# Mutating a minibinder against a PemK/MazF family toxin

The target is a type II toxin-antitoxin system PemK/MazF family toxin from Pseudomonadota.

Target sequence: MRWWPEPMAGDIAWCHFPDNVHPKPKPRPALIILTKEDDEGRIFVSVAYGTSQKTDRLYRGEFRVTKGEHPAAYASAGLSYDTKFDLSKTLDLPYNDDYFSVPNHAPHGQIPKLGTLHPSMVRIAAAAFAATRKQA

Starting binder: MTKRELEKMLIKKFLSERKELKERFGKVNDAEFMIDFVKENKEDLRKVEKDNSEVGKLLFNMAVIVIDMDPSSDFVGFDFQDLLKILKED

The predicted pose of the binder on its target:
């Protein structure tokens, strides 16, 4: 088991989101929201799920990065498809090779980084996160 | 000091200063605070800046920590690209 070095919130990671069907599902873009370190220096991350499905419709807590609307952000995030992220459905995962793998061609070296949240999307992403945290 | 250590120091400083403002005034104007923080810490932020995305991630990190810990924050009321312009001023 390999533990990855600490990432930063705003990194787009290459994440095998756990499900009940596959031992290691196909990886997807994941937006890192928060990081934590345990007493042994092991890194845990809260990640938001990225999907290329139904990117023409956004629900509360979602934002999207598309090649047409946000070409610089799309490229910066390392995306191959228009993608939306759902900040209402964050998942806490160990930052290790059970859940994160190095993307094809290792665009950022031997770490599970696909890309980075572009500065132009920071307000939109933060607003999506805030929407999931606010009560009436 | 490594870049990562500097980033963690800046996050810790940001959160500490925000806590002090909240204790003194009962609330924080997060847009004004972020602008002031960027102006006061230009030299350290420029050391983080490899490209605009690195400072953008640092500011995003600060924002999401505040939003998570303080649901009353108004942290989404400003454009982070305006902060990057401040960093390029002499």

Every structure and binding outcome here is computed, and nothing has been measured.

## The loop and the start of helix 3

The first variant changes the binder's serine 73 to isoleucine, at a loop position that grazes the target's Lys134. The predicted consequence for complex formation is a large loss. The binder can no longer be placed reliably, which so faint a contact does not explain. The starting design remains the reference, the design to beat.

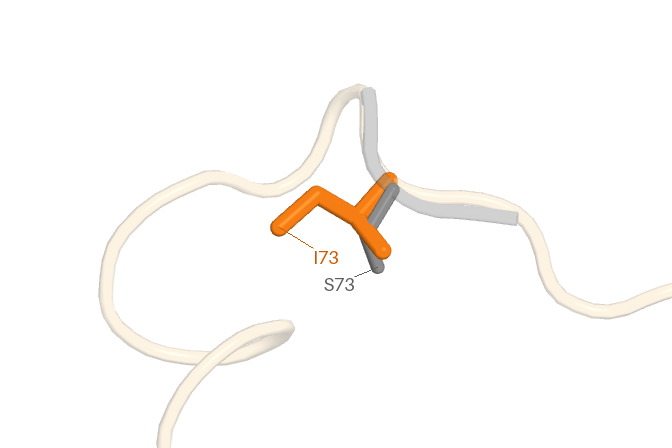
Serine 73 to isoleucine, with the old side chain gray and the new one orange; target residues, blue in these close-ups, are too distant to appear. Only one of the repeated predictions is pictured each time, with dashes for its possible hydrogen bonds; only those that persist from model to model count as bonds in the text.

In helix 3, serine 53 brushes the target's Thr116 and Pro119. The serine 53 to isoleucine variant is predicted to bind more strongly than the reference. Isoleucine rests against both, probably because a larger, nonpolar side chain covers them better, although the binder's Leu58 slips off the target's Met8. This becomes the reference.

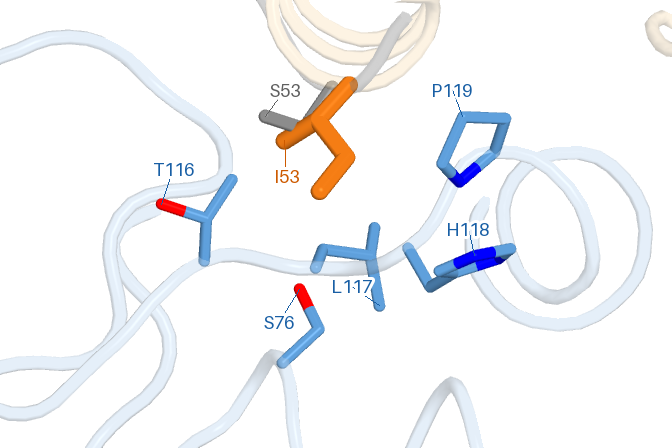
Serine 53 to isoleucine, with the target's Thr116, Leu117, His118 and Pro119.

Next come serine 73 to arginine and phenylalanine 78 to leucine; the old residues skim the target's Lys134 and Arg123, respectively. Were the binder to take on both, predicted binding would be essentially unchanged. Both new side chains stay peripheral, and neither is kept. Position 73 apparently has no strict need for serine.

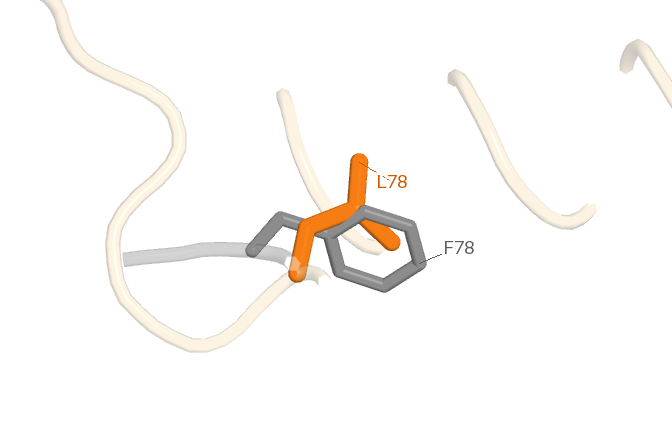
Phenylalanine 78 to leucine, with no target residue near enough to draw.

Glycine 56 to serine is paired with proline 71 to glycine. Gly56 lies lightly against the target's Pro119 and Val122, while Pro71 has no lasting contact. Introduced together, they improve predicted affinity. Ser56 settles onto Pro119, and the binder's Phe80 and Gln81 gain contact with the target's Ala126 and Pro119, respectively. A better-filled interface or a freer loop could be responsible, and both mutations enter the reference.

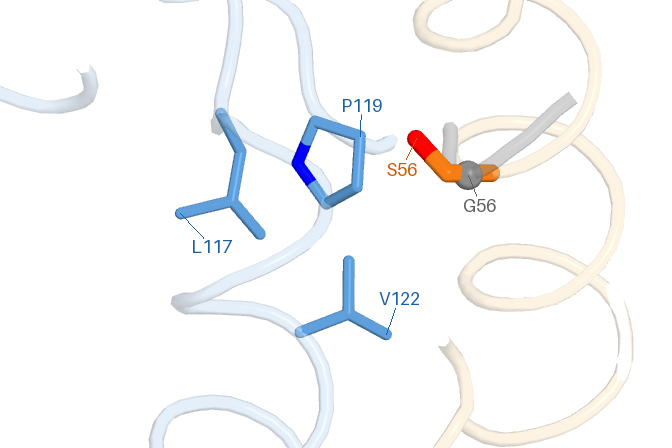
Glycine 56 to serine, beside the target's Leu117, Pro119 and Val122.

Isoleucine 53 to valine comes with glutamine 81 to glutamate. Ile53 covers the target's Thr116 and Pro119, and Gln81 meets Pro119 and Ser120. The modelled effect on complex formation is negligible. These contacts all survive, suggesting that valine is large enough for the patch. The reference stands.

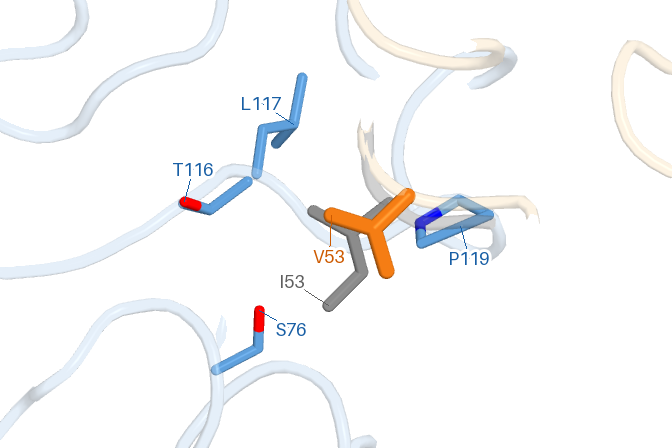
Isoleucine 53 to valine, near the target's Thr116, Leu117 and Pro119.

## Helices 3 and 4 and the loop between them

The binder's Lys57 lies along the target's Met8, Gly10 and Thr116 and forms a salt bridge with Asp11, close to the like-charged Lys113. Phe80 touches the target's Val122, Arg123 and Ala126. A variant with lysine 57 to arginine and phenylalanine 80 to valine is expected to bind on par with the reference. Arginine preserves the bridge, while valine retains only Val122. New contacts, including a hydrogen bond from the binder's Phe78 backbone to Arg123, may compensate. Neither mutation is retained.

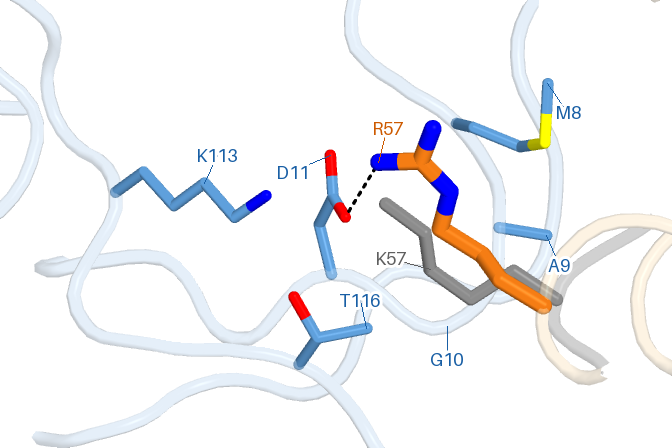
Lysine 57 to arginine, among the target's Met8, Gly10, Asp11, Lys113 and Thr116.

Valine 76, in the loop, just reaches the target's Ala130. Were the binder to take on valine 76 to alanine, no real change in binding would be expected. Alanine grazes the target's Arg123 and Ala127, so this edge position seems to contribute little. Valine stays.

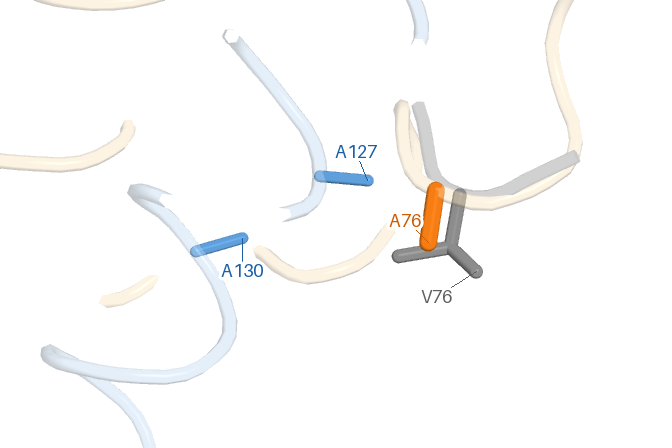
Valine 76 to alanine, with the target's Ala127 and Ala130.

Serine 56 to phenylalanine and isoleucine 67 to glycine alter opposite ends of helix 3. Ser56 sits on the target's Pro119, and Ile67 against Ala126, Phe129, Ala130 and Arg133. Together, the mutations severely compromise predicted affinity, leaving no dependable model of the complex. Phenylalanine may crowd Pro119, and glycine may strip away packing and loosen the helix, but their effects cannot be separated. Both are dropped.

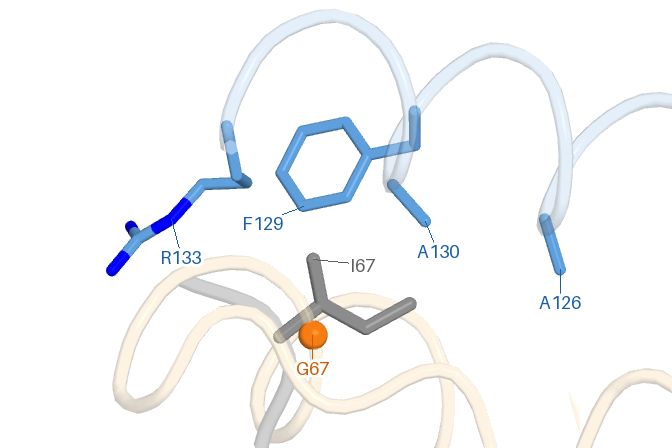
Isoleucine 67 to glycine, facing the target's Ala126, Phe129, Ala130 and Arg133.

Glutamine 81 to methionine changes a helix 4 residue that leans on the target's Pro119 and Ser120. For complex formation, the prediction is no appreciable difference. Methionine keeps those neighbours, as glutamate did, so polarity seems to matter little here. The reference is unchanged.

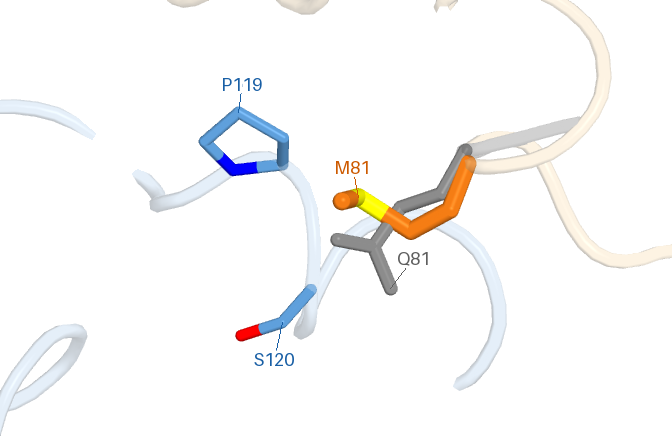
Glutamine 81 to methionine, next to the target's Pro119 and Ser120.

Lysine 57 to glutamate replaces the partner of the target's Asp11, and asparagine 61 to arginine replaces a neighbour of its Ala9. This variant is predicted to bind far more weakly than the reference. Arg61 gains a salt bridge to the target's Glu6 and a hydrogen bond to Thr35. Glu57 hydrogen-bonds to the Asp11 backbone but brings negative charge near that acid. Repulsion is a plausible cause, though not an isolated one, and the pair is discarded.

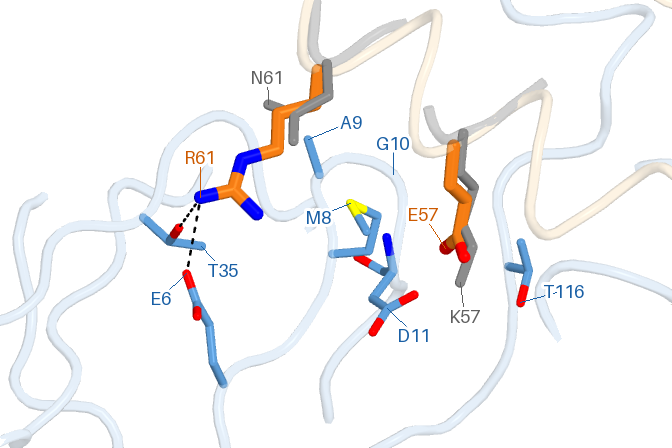
Lysine 57 to glutamate and asparagine 61 to arginine, with the target's Glu6, Ala9, Asp11 and Thr35.

## Helix 1 and the middle of helix 3

Glutamate 7 touches the target's Met8, and asparagine 52 skims its Pro119. Were the binder to take on glutamate 7 to lysine and asparagine 52 to alanine, predicted binding would hold steady. Both contacts persist, and the one with Met8 probably relies on the side chain's carbon atoms more than its charge. Neither mutation is carried forward.

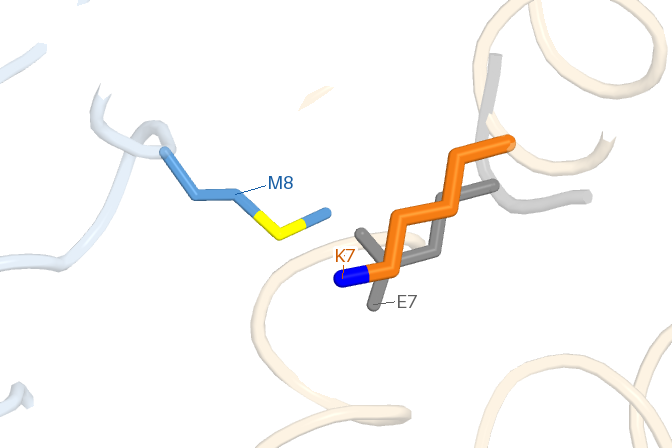
Glutamate 7 to lysine, beside the target's Met8.

Valine 64 to alanine is combined with phenylalanine 78 to leucine. Val64 contacts the target's Ile33 and Phe129, while Phe78 brushes Arg123. Introduced into the binder, the pair gives a better predicted affinity. Ala64 keeps only Phe129, Leu78 stays marginal, and the binder's Asp79 now meets Arg123. A smaller residue at 64 might let the helix seat differently, but neither mutation has been tested alone. This is the new reference.

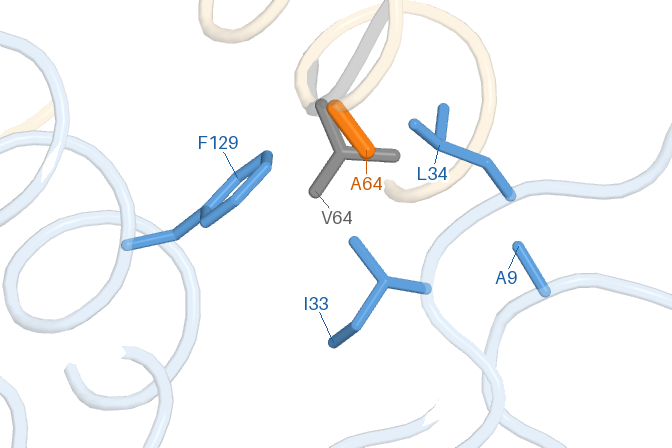
Valine 64 to alanine, with the target's Ala9, Ile33, Leu34 and Phe129.

Lysine 57 to methionine revisits the residue bridging to the target's Asp11. The computed result for complex formation is a loss. Methionine keeps the contacts with the target's Met8, Gly10 and Thr116 and adds Leu117, but cannot form the bridge. Together with the arginine and glutamate variants, this suggests that positive charge is worth having even near Lys113. Lysine stays.

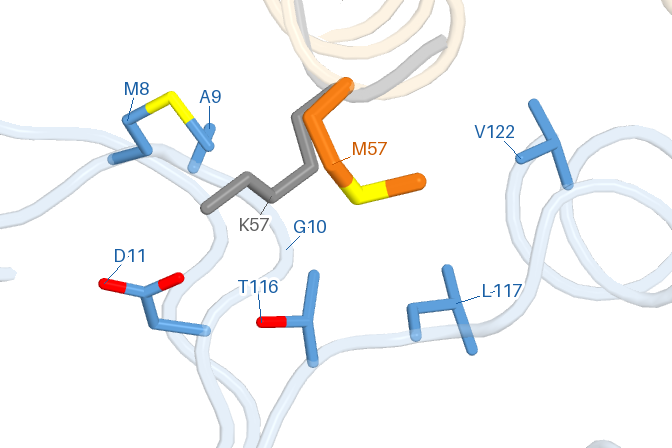
Lysine 57 to methionine, among the target's Met8, Gly10, Asp11, Thr116 and Leu117.

Glutamate 54 and isoleucine 65 make glancing contact with the target's Met8 and Leu34, respectively. The variant with glutamate 54 to threonine and isoleucine 65 to glutamate is expected to bind much more weakly. Both new residues engage those neighbours more closely, yet the binder's Ile53, Val76 and Asp79 lose contacts. A charge against nonpolar Leu34 may be costly, or threonine may strain the helix. Neither is kept.

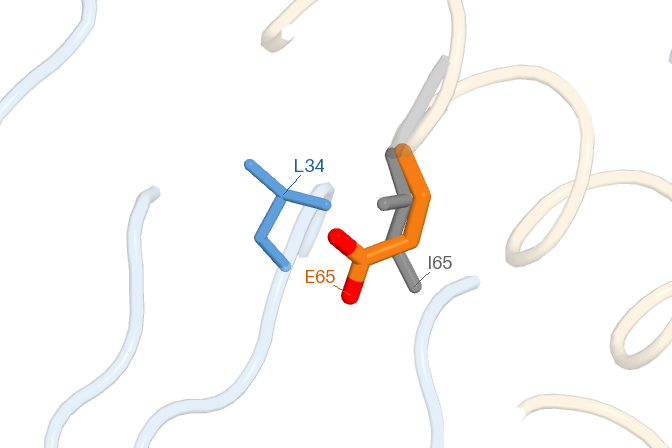
Isoleucine 65 to glutamate, beside the target's Leu34.

In helix 1, lysine 8 forms salt bridges with the target's Glu6 and Glu37. Were the binder to take on lysine 8 to isoleucine, the predicted result would be weaker binding. Isoleucine finds no lasting partner, and the binder's Arg4 no longer lies against Glu6. The positive charge probably tethers this helix to the acidic patch, and the reference keeps it.

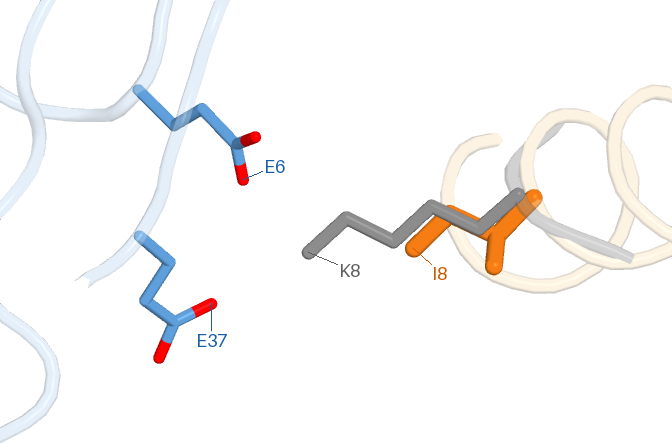
Lysine 8 to isoleucine, with the target's Glu6 and Glu37.

## The periphery and the far end of helix 3

Glutamate 23 to lysine and aspartate 70 to tyrosine change residues that stay clear of the target. Introduced together, they leave predicted affinity about where it was. Neither replacement engages the target, which likely explains the indifference, and neither is adopted.

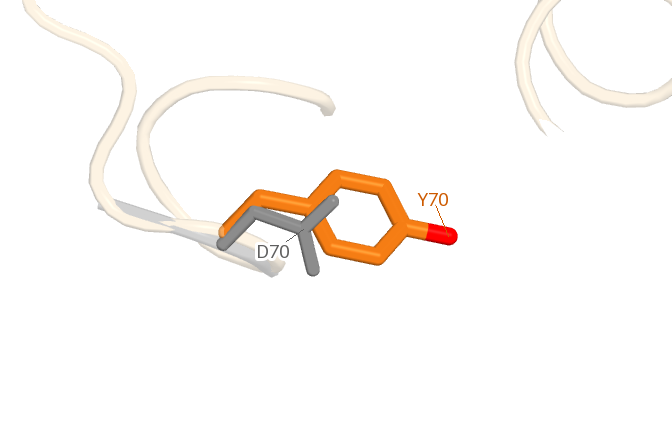
Aspartate 70 to tyrosine, with no target residue within drawing range.

Isoleucine 67 to tyrosine alters the side chain nestled among the target's Ala126, Phe129, Ala130 and Arg133. The predicted consequence for complex formation is a heavy loss, with no trustworthy bound arrangement. Given the earlier variant containing glycine here, the site probably needs a medium-sized nonpolar residue. Isoleucine stays.

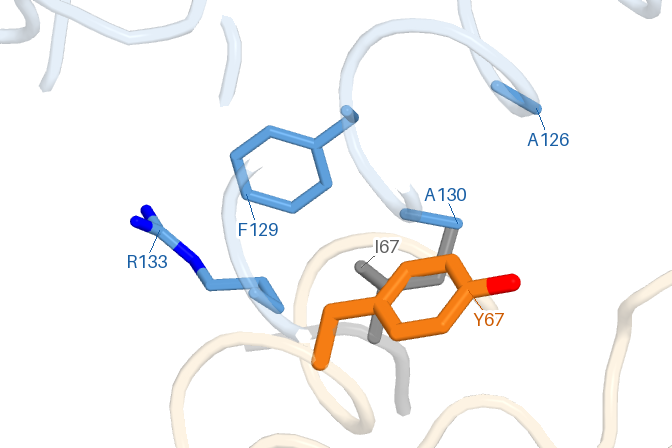
Isoleucine 67 to tyrosine, against the target's Ala126, Phe129, Ala130 and Arg133.

Leucine 58 and phenylalanine 75 only graze the target's Met8 and Arg123, respectively. With leucine 58 to methionine and phenylalanine 75 to arginine, the variant is predicted to bind far more weakly. No convincing complex emerges. Such light contacts do not explain this, though the binder's own fold could be disturbed. Both mutations are dropped.

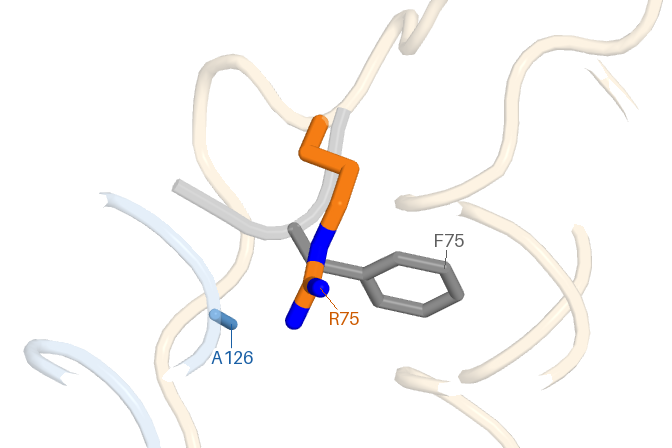
Phenylalanine 75 to arginine, near the target's Ala126.

## What this target wants

The best design carries serine 53 to isoleucine, glycine 56 to serine, valine 64 to alanine, proline 71 to glycine and phenylalanine 78 to leucine. Its interface is confidently modelled, and its predicted binding is far better than the starting design's.

Final binder: MTKRELEKMLIKKFLSERKELKERFGKVNDAEFMIDFVKENKEDLRKVEKDNIEVSKLLFNMAAIVIDMDGSSDFVGLDFQDLLKILKED

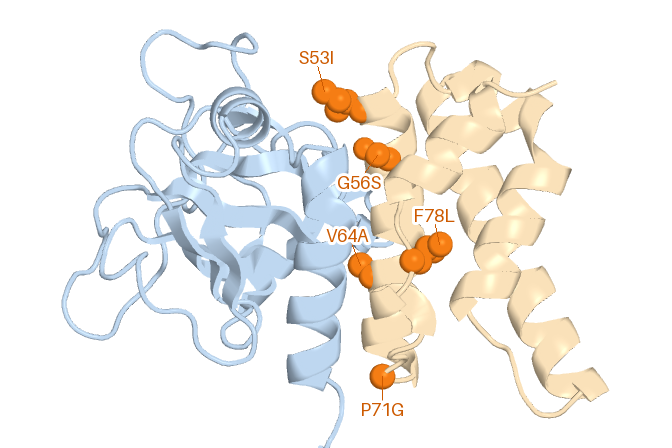
The final complex, with the target pale blue, the binder pale orange and the side chains that differ from the start as orange spheres.

The predictions favor an interface carried by helix 3. They support a branched nonpolar residue at binder position 53, over the target's Thr116 and Pro119, and isoleucine at 67, against its Ala126 and Phe129. Small residues appear to suit 56 and 64, though the evidence comes from paired mutations. Binder Phe60, lying across the target's Ala9, Leu117 and Val122, and Asp68, bridging to its Arg133, persist but were never varied.

They also favor positive charge at binder position 57, facing the target's Asp11, and at 8, facing Glu6 and Glu37. Positions 76 and 81 look permissive. The changes to avoid are removing either positive charge, putting tyrosine at 67 or putting isoleucine at 73. Paired mutations also cast suspicion on bulk at 56, glycine at 67, and charge at 65 or 75.